# Nanobody mutations against a TonB C-terminal domain-containing protein

The target is a TonB C-terminal domain-containing protein from Xanthomonadaceae.

Target sequence: MPMQGQMPPPRYPSAALRRGDAGDVVVRVDVDAAGNPGGVTLVQRSGSRDLDRAAMEAVRHWRFHPAQRNGQPIAGSLDIPFEFKPAQ

Starting nanobody, numbered sequentially: EVQLVESGGGLVQPGRSLTLSCAASGFTSDDDLEGWYRQAPGKQRELVAAIPGSSTYYADSVKGRFTISRDNAKNSIYLQMNSLRPEDTALYYCARLEDDSSGYLRVYWGQGTQVTVSS

All structures and outcomes here come from computation, not from experiment.

## Y57→R

Q: Binder Y57, in CDR2, rests on target V26 and P81 and hydrogen-bonds to target Q44. Is it correct that Y57→R outperforms the starting design?

A: No, it is predicted to underperform badly, so the start remains the incumbent. No reliable binding pose emerges. A flexible, charged arginine probably cannot replace the ring against these nonpolar residues.

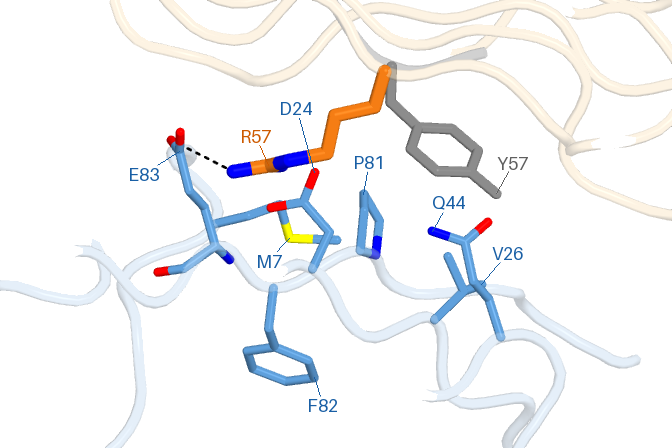
Y57→R near target V26, Q44 and P81, with the old side chain gray, the new one orange and target residues blue. Here and below, any dashes link polar atoms that lie close in one sampled model; the text counts only contacts that most of the models share.

## Y104→P

Q: Binder Y104, in CDR3, lies along target R63, F64 and H65. Would Y104→P strengthen the grip?

A: No, predicted binding stays roughly where it was, and the incumbent stands. The pose shifts, but proline meets the same residues and adds a backbone hydrogen bond to target H65. The aromatic ring seems dispensable.

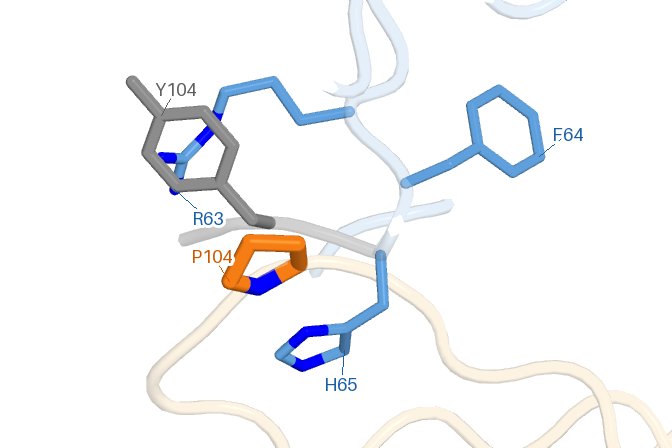
Y104→P beside target R63, F64 and H65.

## P52→Q/D100→L/L105→S

Q: Binder P52 grazes target M1, and binder D100 hydrogen-bonds to target H65. Binder L105 nestles among target Q6, M7, W62 and F64, pairing backbones with R63 and H65. Could P52→Q/D100→L/L105→S give a tighter hold?

A: No, the predicted hold is far looser, and the mutations are dropped. The binder cannot be placed with confidence. Losing leucine's hydrophobic bulk at 105 is a plausible cause, though this step does not isolate it.

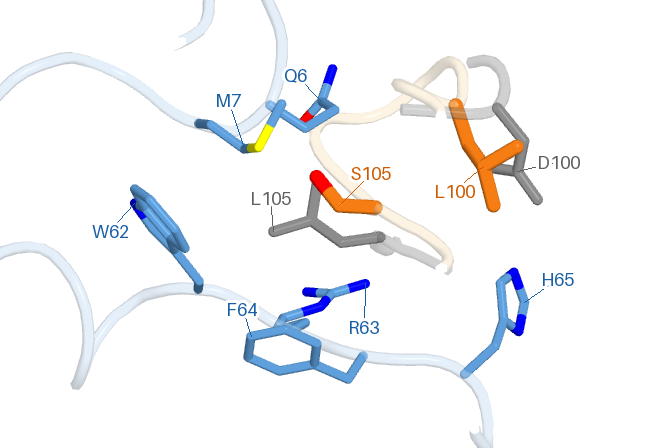
L105→S and D100→L, laid onto the earlier pose, near target M7, W62, F64 and H65.

## P52→R

Q: Binder P52, in CDR2, only brushes target M1. How would binding shift with P52→R?

A: It is predicted to strengthen, making this the incumbent. Arginine merely grazes target M7, while binder L97 gains contact with target F64 and binder W109 loses target I74. These contacts do not clearly explain the gain.

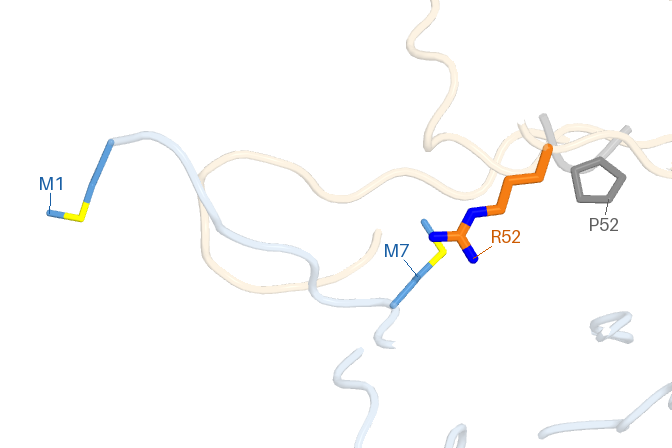
P52→R near target M1 and M7.

## S101→D

Q: Binder S101, in CDR3, has no steady partner on the target. Does S101→D lose affinity?

A: No, predicted affinity is preserved, and the incumbent stays. Aspartate finds no partner either, which probably makes its charge unimportant.

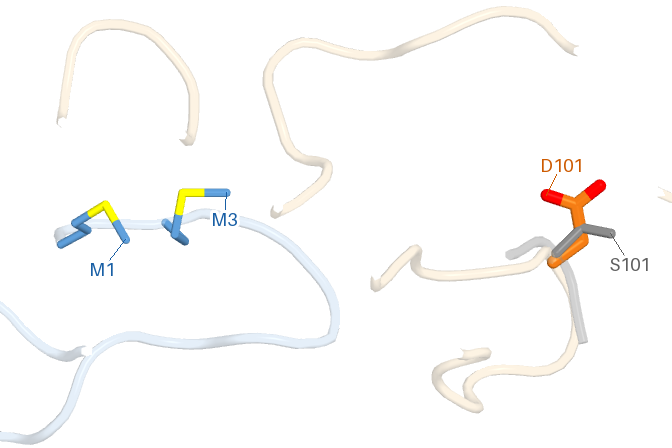
S101→D with target M1 and M3.

## L97→G/G103→Y/L105→T

Q: In CDR3, binder L97 touches target M7, F64 and L78, binder G103 skims target Q6 and R63, and binder L105 sits against target W62 and F64. Is it correct that L97→G/G103→Y/L105→T outperforms the incumbent?

A: No, it falls far behind in predicted binding and is set aside. No dependable pose is found. Shrinking both leucines may strip hydrophobic support around target F64, although the bulky new tyrosine could also interfere.

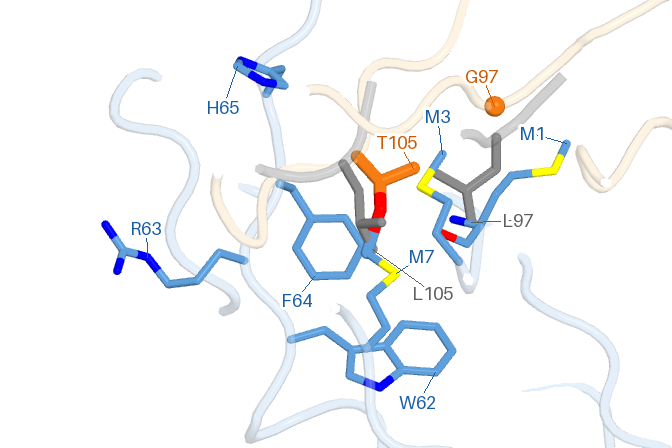
L105→T and L97→G near target M7, W62 and F64.

## D31→N/D32→A/Y104→L

Q: In CDR1, binder D31 grazes target M7 and binder D32 has no lasting contact, while binder Y104 lines target R63 to H65. Would D31→N/D32→A/Y104→L strengthen the grip?

A: Yes, modelled binding strengthens, and all three mutations carry forward. Leucine keeps tyrosine's partners, the CDR1 contacts are unchanged, and binder D100 now also leans against target H65. Shedding negative charge or slimming position 104 may help, but their effects cannot be separated.

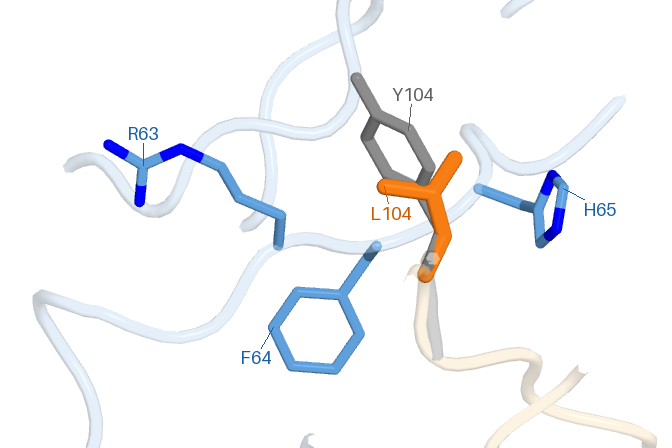
Y104→L beside target R63, F64 and H65.

## Y57→L/L105→Y/V107→I

Q: Binder Y57 meets target D24, V26, Q44 and P81, binder L105 adjoins target W62 and F64, and binder V107 touches target F64 and L78. Could Y57→L/L105→Y/V107→I tighten the hold?

A: No, a looser hold is predicted, so the incumbent remains. Binder L57 reaches target F82 but loses V26 and the hydrogen bond to target Q44. Binder Y105 trades target Q6 for P8, and binder I107 loses target F64. Leucine's lack of a hydroxyl may contribute, as may crowding in CDR3.

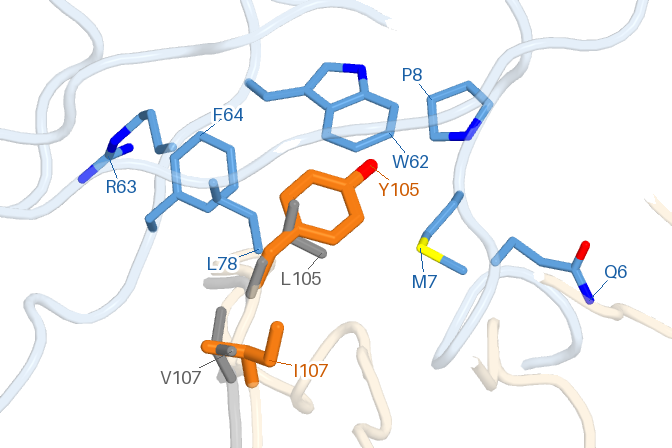
L105→Y and V107→I near target P8, W62, F64 and L78.

## L97→G/D100→G/L104→Y

Q: Binder L97 contacts target M7, F64 and L78, binder D100 bonds to target H65, and binder L104 lines target R63 to H65. How would binding shift with L97→G/D100→G/L104→Y?

A: It is expected to weaken sharply, and the variant is dropped. No trustworthy pose results. Tyrosine at 104 allowed a pose earlier, so suspicion falls on the glycines, which remove side chains and may make CDR3 too flexible.

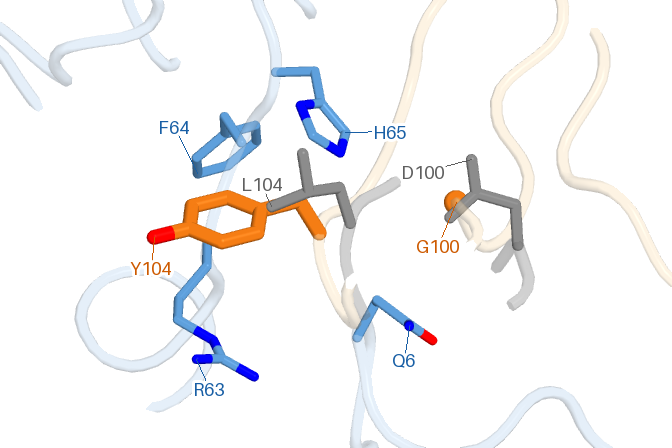
L104→Y and D100→G near target R63, F64 and H65.

## D99→F

Q: Binder D99, in CDR3, touches target Q6 and hydrogen-bonds to its backbone. Does D99→F lose affinity?

A: No, it gains greatly in predicted affinity and becomes the incumbent. Phenylalanine settles among target P2, M7, P8 and W62, and its backbone pairs with target G5 and Q6. Binder S29, E98 and S101 also gain contacts nearby, although hydrogen bonds from binder R45 and S102 are lost. The ring probably fills a nonpolar niche that suits aspartate poorly, steadying the target's N-terminal stretch.

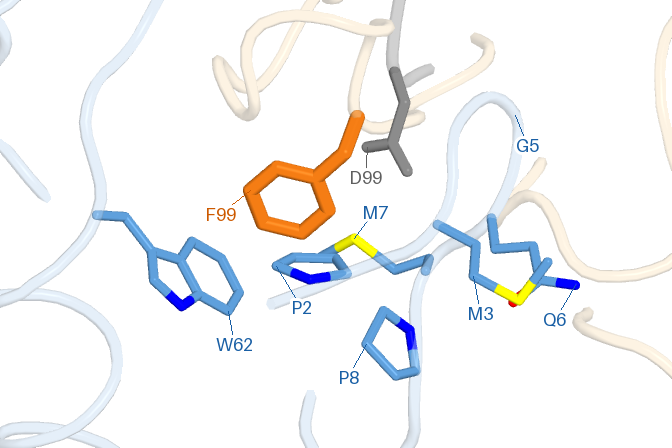
D99→F among target P2, G5, Q6, M7, P8 and W62.

## R106→K

Q: Binder R106, in CDR3, lies against target H65 and hydrogen-bonds to it. Is it correct that R106→K outperforms the incumbent?

A: No, predicted performance is on par, and arginine stays. Lysine keeps the contact without the hydrogen bond, suggesting that this bond adds little.

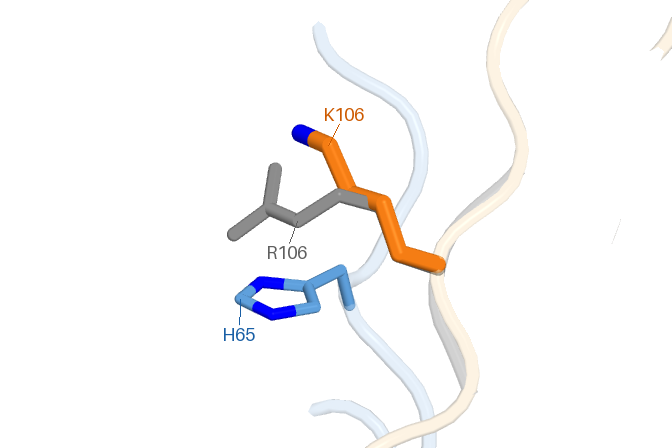
R106→K beside target H65.

## E98→D/F99→Y/R106→E

Q: Binder E98 touches target G5, binder F99 occupies the niche by target P8 and W62, and binder R106 bonds to target H65. Would E98→D/F99→Y/R106→E strengthen the grip?

A: No, the computed grip is much weaker, and nothing carries forward. Binder D98 has no steady contact, and binder E106 touches target H65 without bonding. Tyrosine meets target G5 and Q6 instead of the niche. Its hydroxyl may be unwelcome there, though the other mutations could share the blame.

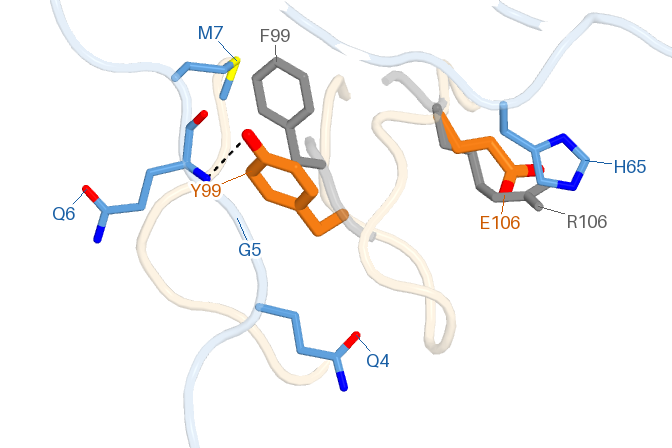
F99→Y and R106→E near target G5, Q6 and H65, with the old binder laid onto the new pose.

## S29→N

Q: Binder S29, in CDR1, hydrogen-bonds to the backbone of target G5. Could S29→N give a tighter hold?

A: No, the predicted hold stays similar, and serine is kept. Asparagine makes no lasting contact, so the lost bond appears expendable.

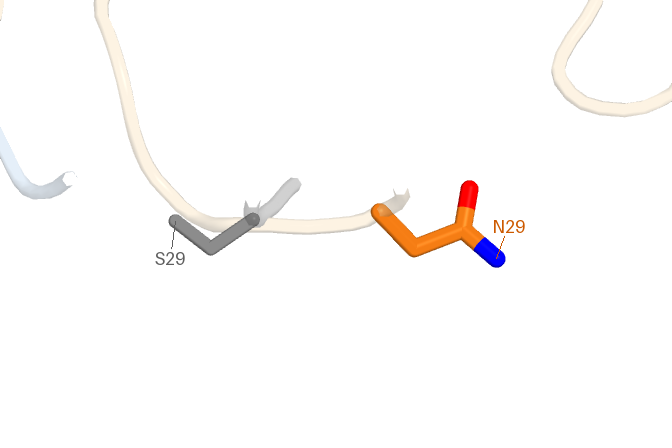
S29→N, with the old binder laid onto the new pose and no target residue close enough to draw.

## S101→Y

Q: Binder S101 now touches target Q4. How would binding shift with S101→Y?

A: It is not expected to shift, and the incumbent holds. Tyrosine loses that contact and finds no other. As with aspartate earlier, the position seems too peripheral to matter much.

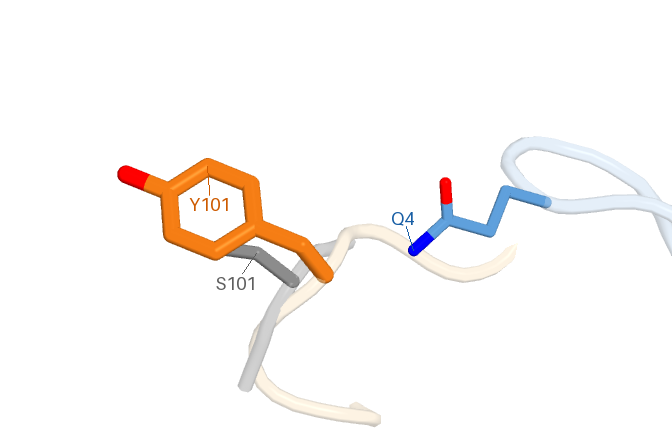
S101→Y near target Q4.

## D100→S/L104→P/L105→P

Q: Binder D100 bonds to target H65, binder L104 lines target R63 to H65, and binder L105 pairs backbones with that stretch. Does D100→S/L104→P/L105→P lose affinity?

A: Yes, much predicted affinity is lost, and the variant is discarded. The pose shifts and serine disengages. Binder P104 meets target W62 and R63, while binder P105 keeps only target W62. Proline alone was tolerated at 104, so the likelier culprit is proline at 105, which lacks the amide hydrogen needed for full backbone pairing.

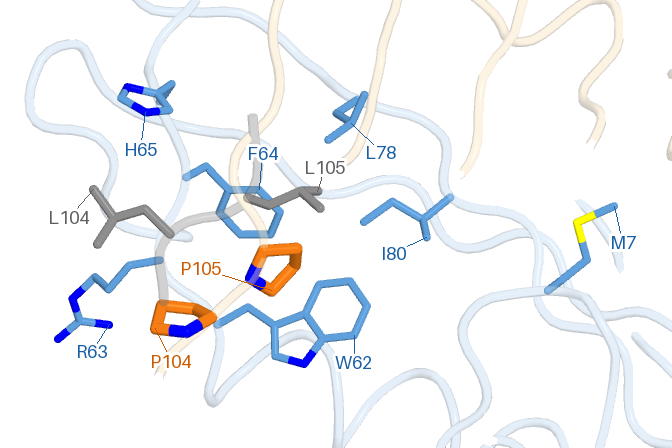
L105→P and L104→P near target W62, R63, F64 and H65.

## F99→Q/S101→T/L104→M

Q: Binder F99 fills its nonpolar niche, binder S101 touches target Q4, and binder L104 lines target R63 to H65. Is it correct that F99→Q/S101→T/L104→M outperforms the incumbent?

A: No, it is predicted to underperform and is left behind. Methionine keeps leucine's partners and threonine brushes target Q4, but glutamine retains only target P8. Losing the ring is the likeliest cause, though it is not isolated here.

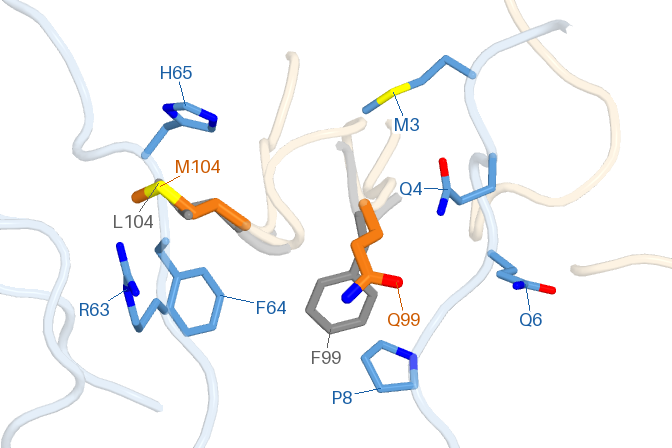
F99→Q and L104→M near target P8, R63, F64 and H65.

## F99→R

Q: Binder F99 sits among target P2, M7, P8 and W62. Would F99→R strengthen the grip?

A: No, the modelled grip weakens, and phenylalanine stays. Arginine keeps only target P8 and backbone bonding to target G5. This single mutation suggests that a large charged side chain cannot stand in for a hydrophobic ring.

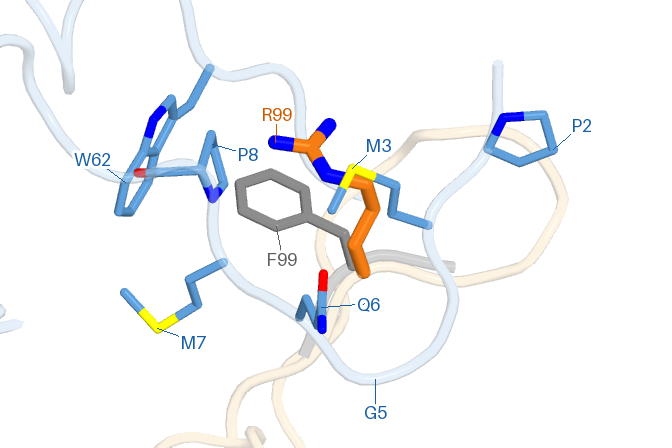
F99→R among target P2, G5, M7, P8 and W62.

## T28→V

Q: Binder T28, in CDR1, makes no persistent target contact. Could T28→V tighten the hold?

A: No, the predicted hold is similar, and the incumbent stands. Valine is equally unengaged, so replacing a hydroxyl with a methyl probably changes little.

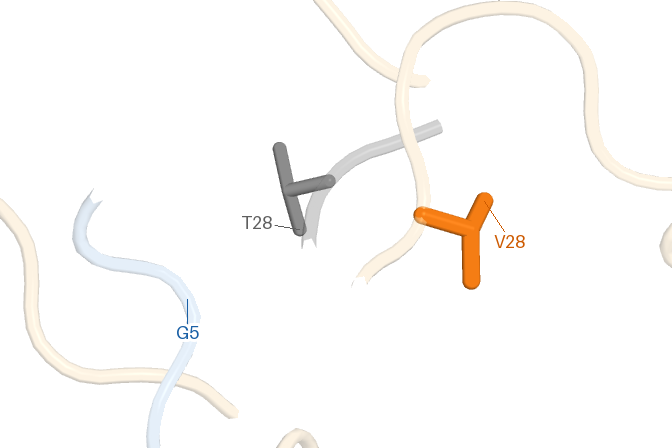
T28→V with target G5.

## What this target wants from a binder

The overall best carries D31→N/D32→A/P52→R/D99→F/Y104→L and is predicted to bind far better than the start, with a confidently modelled interface.

Final sequence: EVQLVESGGGLVQPGRSLTLSCAASGFTSDNALEGWYRQAPGKQRELVAAIRGSSTYYADSVKGRFTISRDNAKNSIYLQMNSLRPEDTALYYCARLEFDSSGLLRVYWGQGTQVTVSS

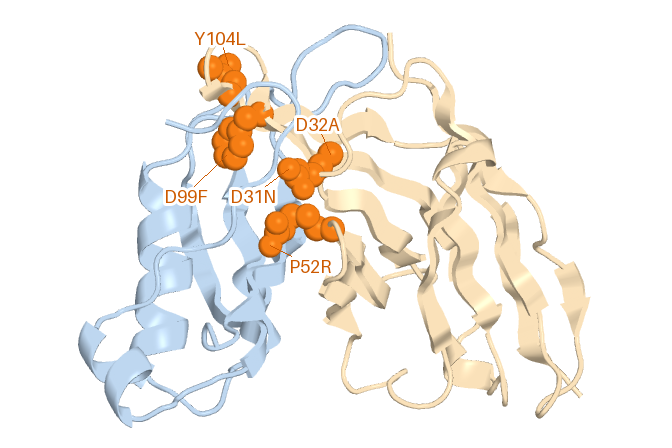
The final complex, with the target pale blue, the binder pale orange and side chains that differ from the start as orange spheres.

The predictions favor a hydrophobic CDR3 that also pairs backbones with the target. Phenylalanine at binder 99 fits among target P2, M7, P8 and W62, while leucine at binder 105 covers target M7, W62 and F64 and bonds through its backbone to R63 and H65. In CDR2, they favor tyrosine at 57, against target V26, Q44 and P81, and arginine at 52, which ends up bonded to the backbone of target M7. Binder N31, A32 and L104 are favored as a group. Binder framework residues Y37, L47 and W109 cover the strand around target L78 and D79, but go untested.

The predictions disfavor arginine at binder 57, charged or polar side chains at 99, and combinations that put glycine at 97 or replace leucine at 105. The single mutations tried at binder 28, 29, 101 and 106 make little predicted difference.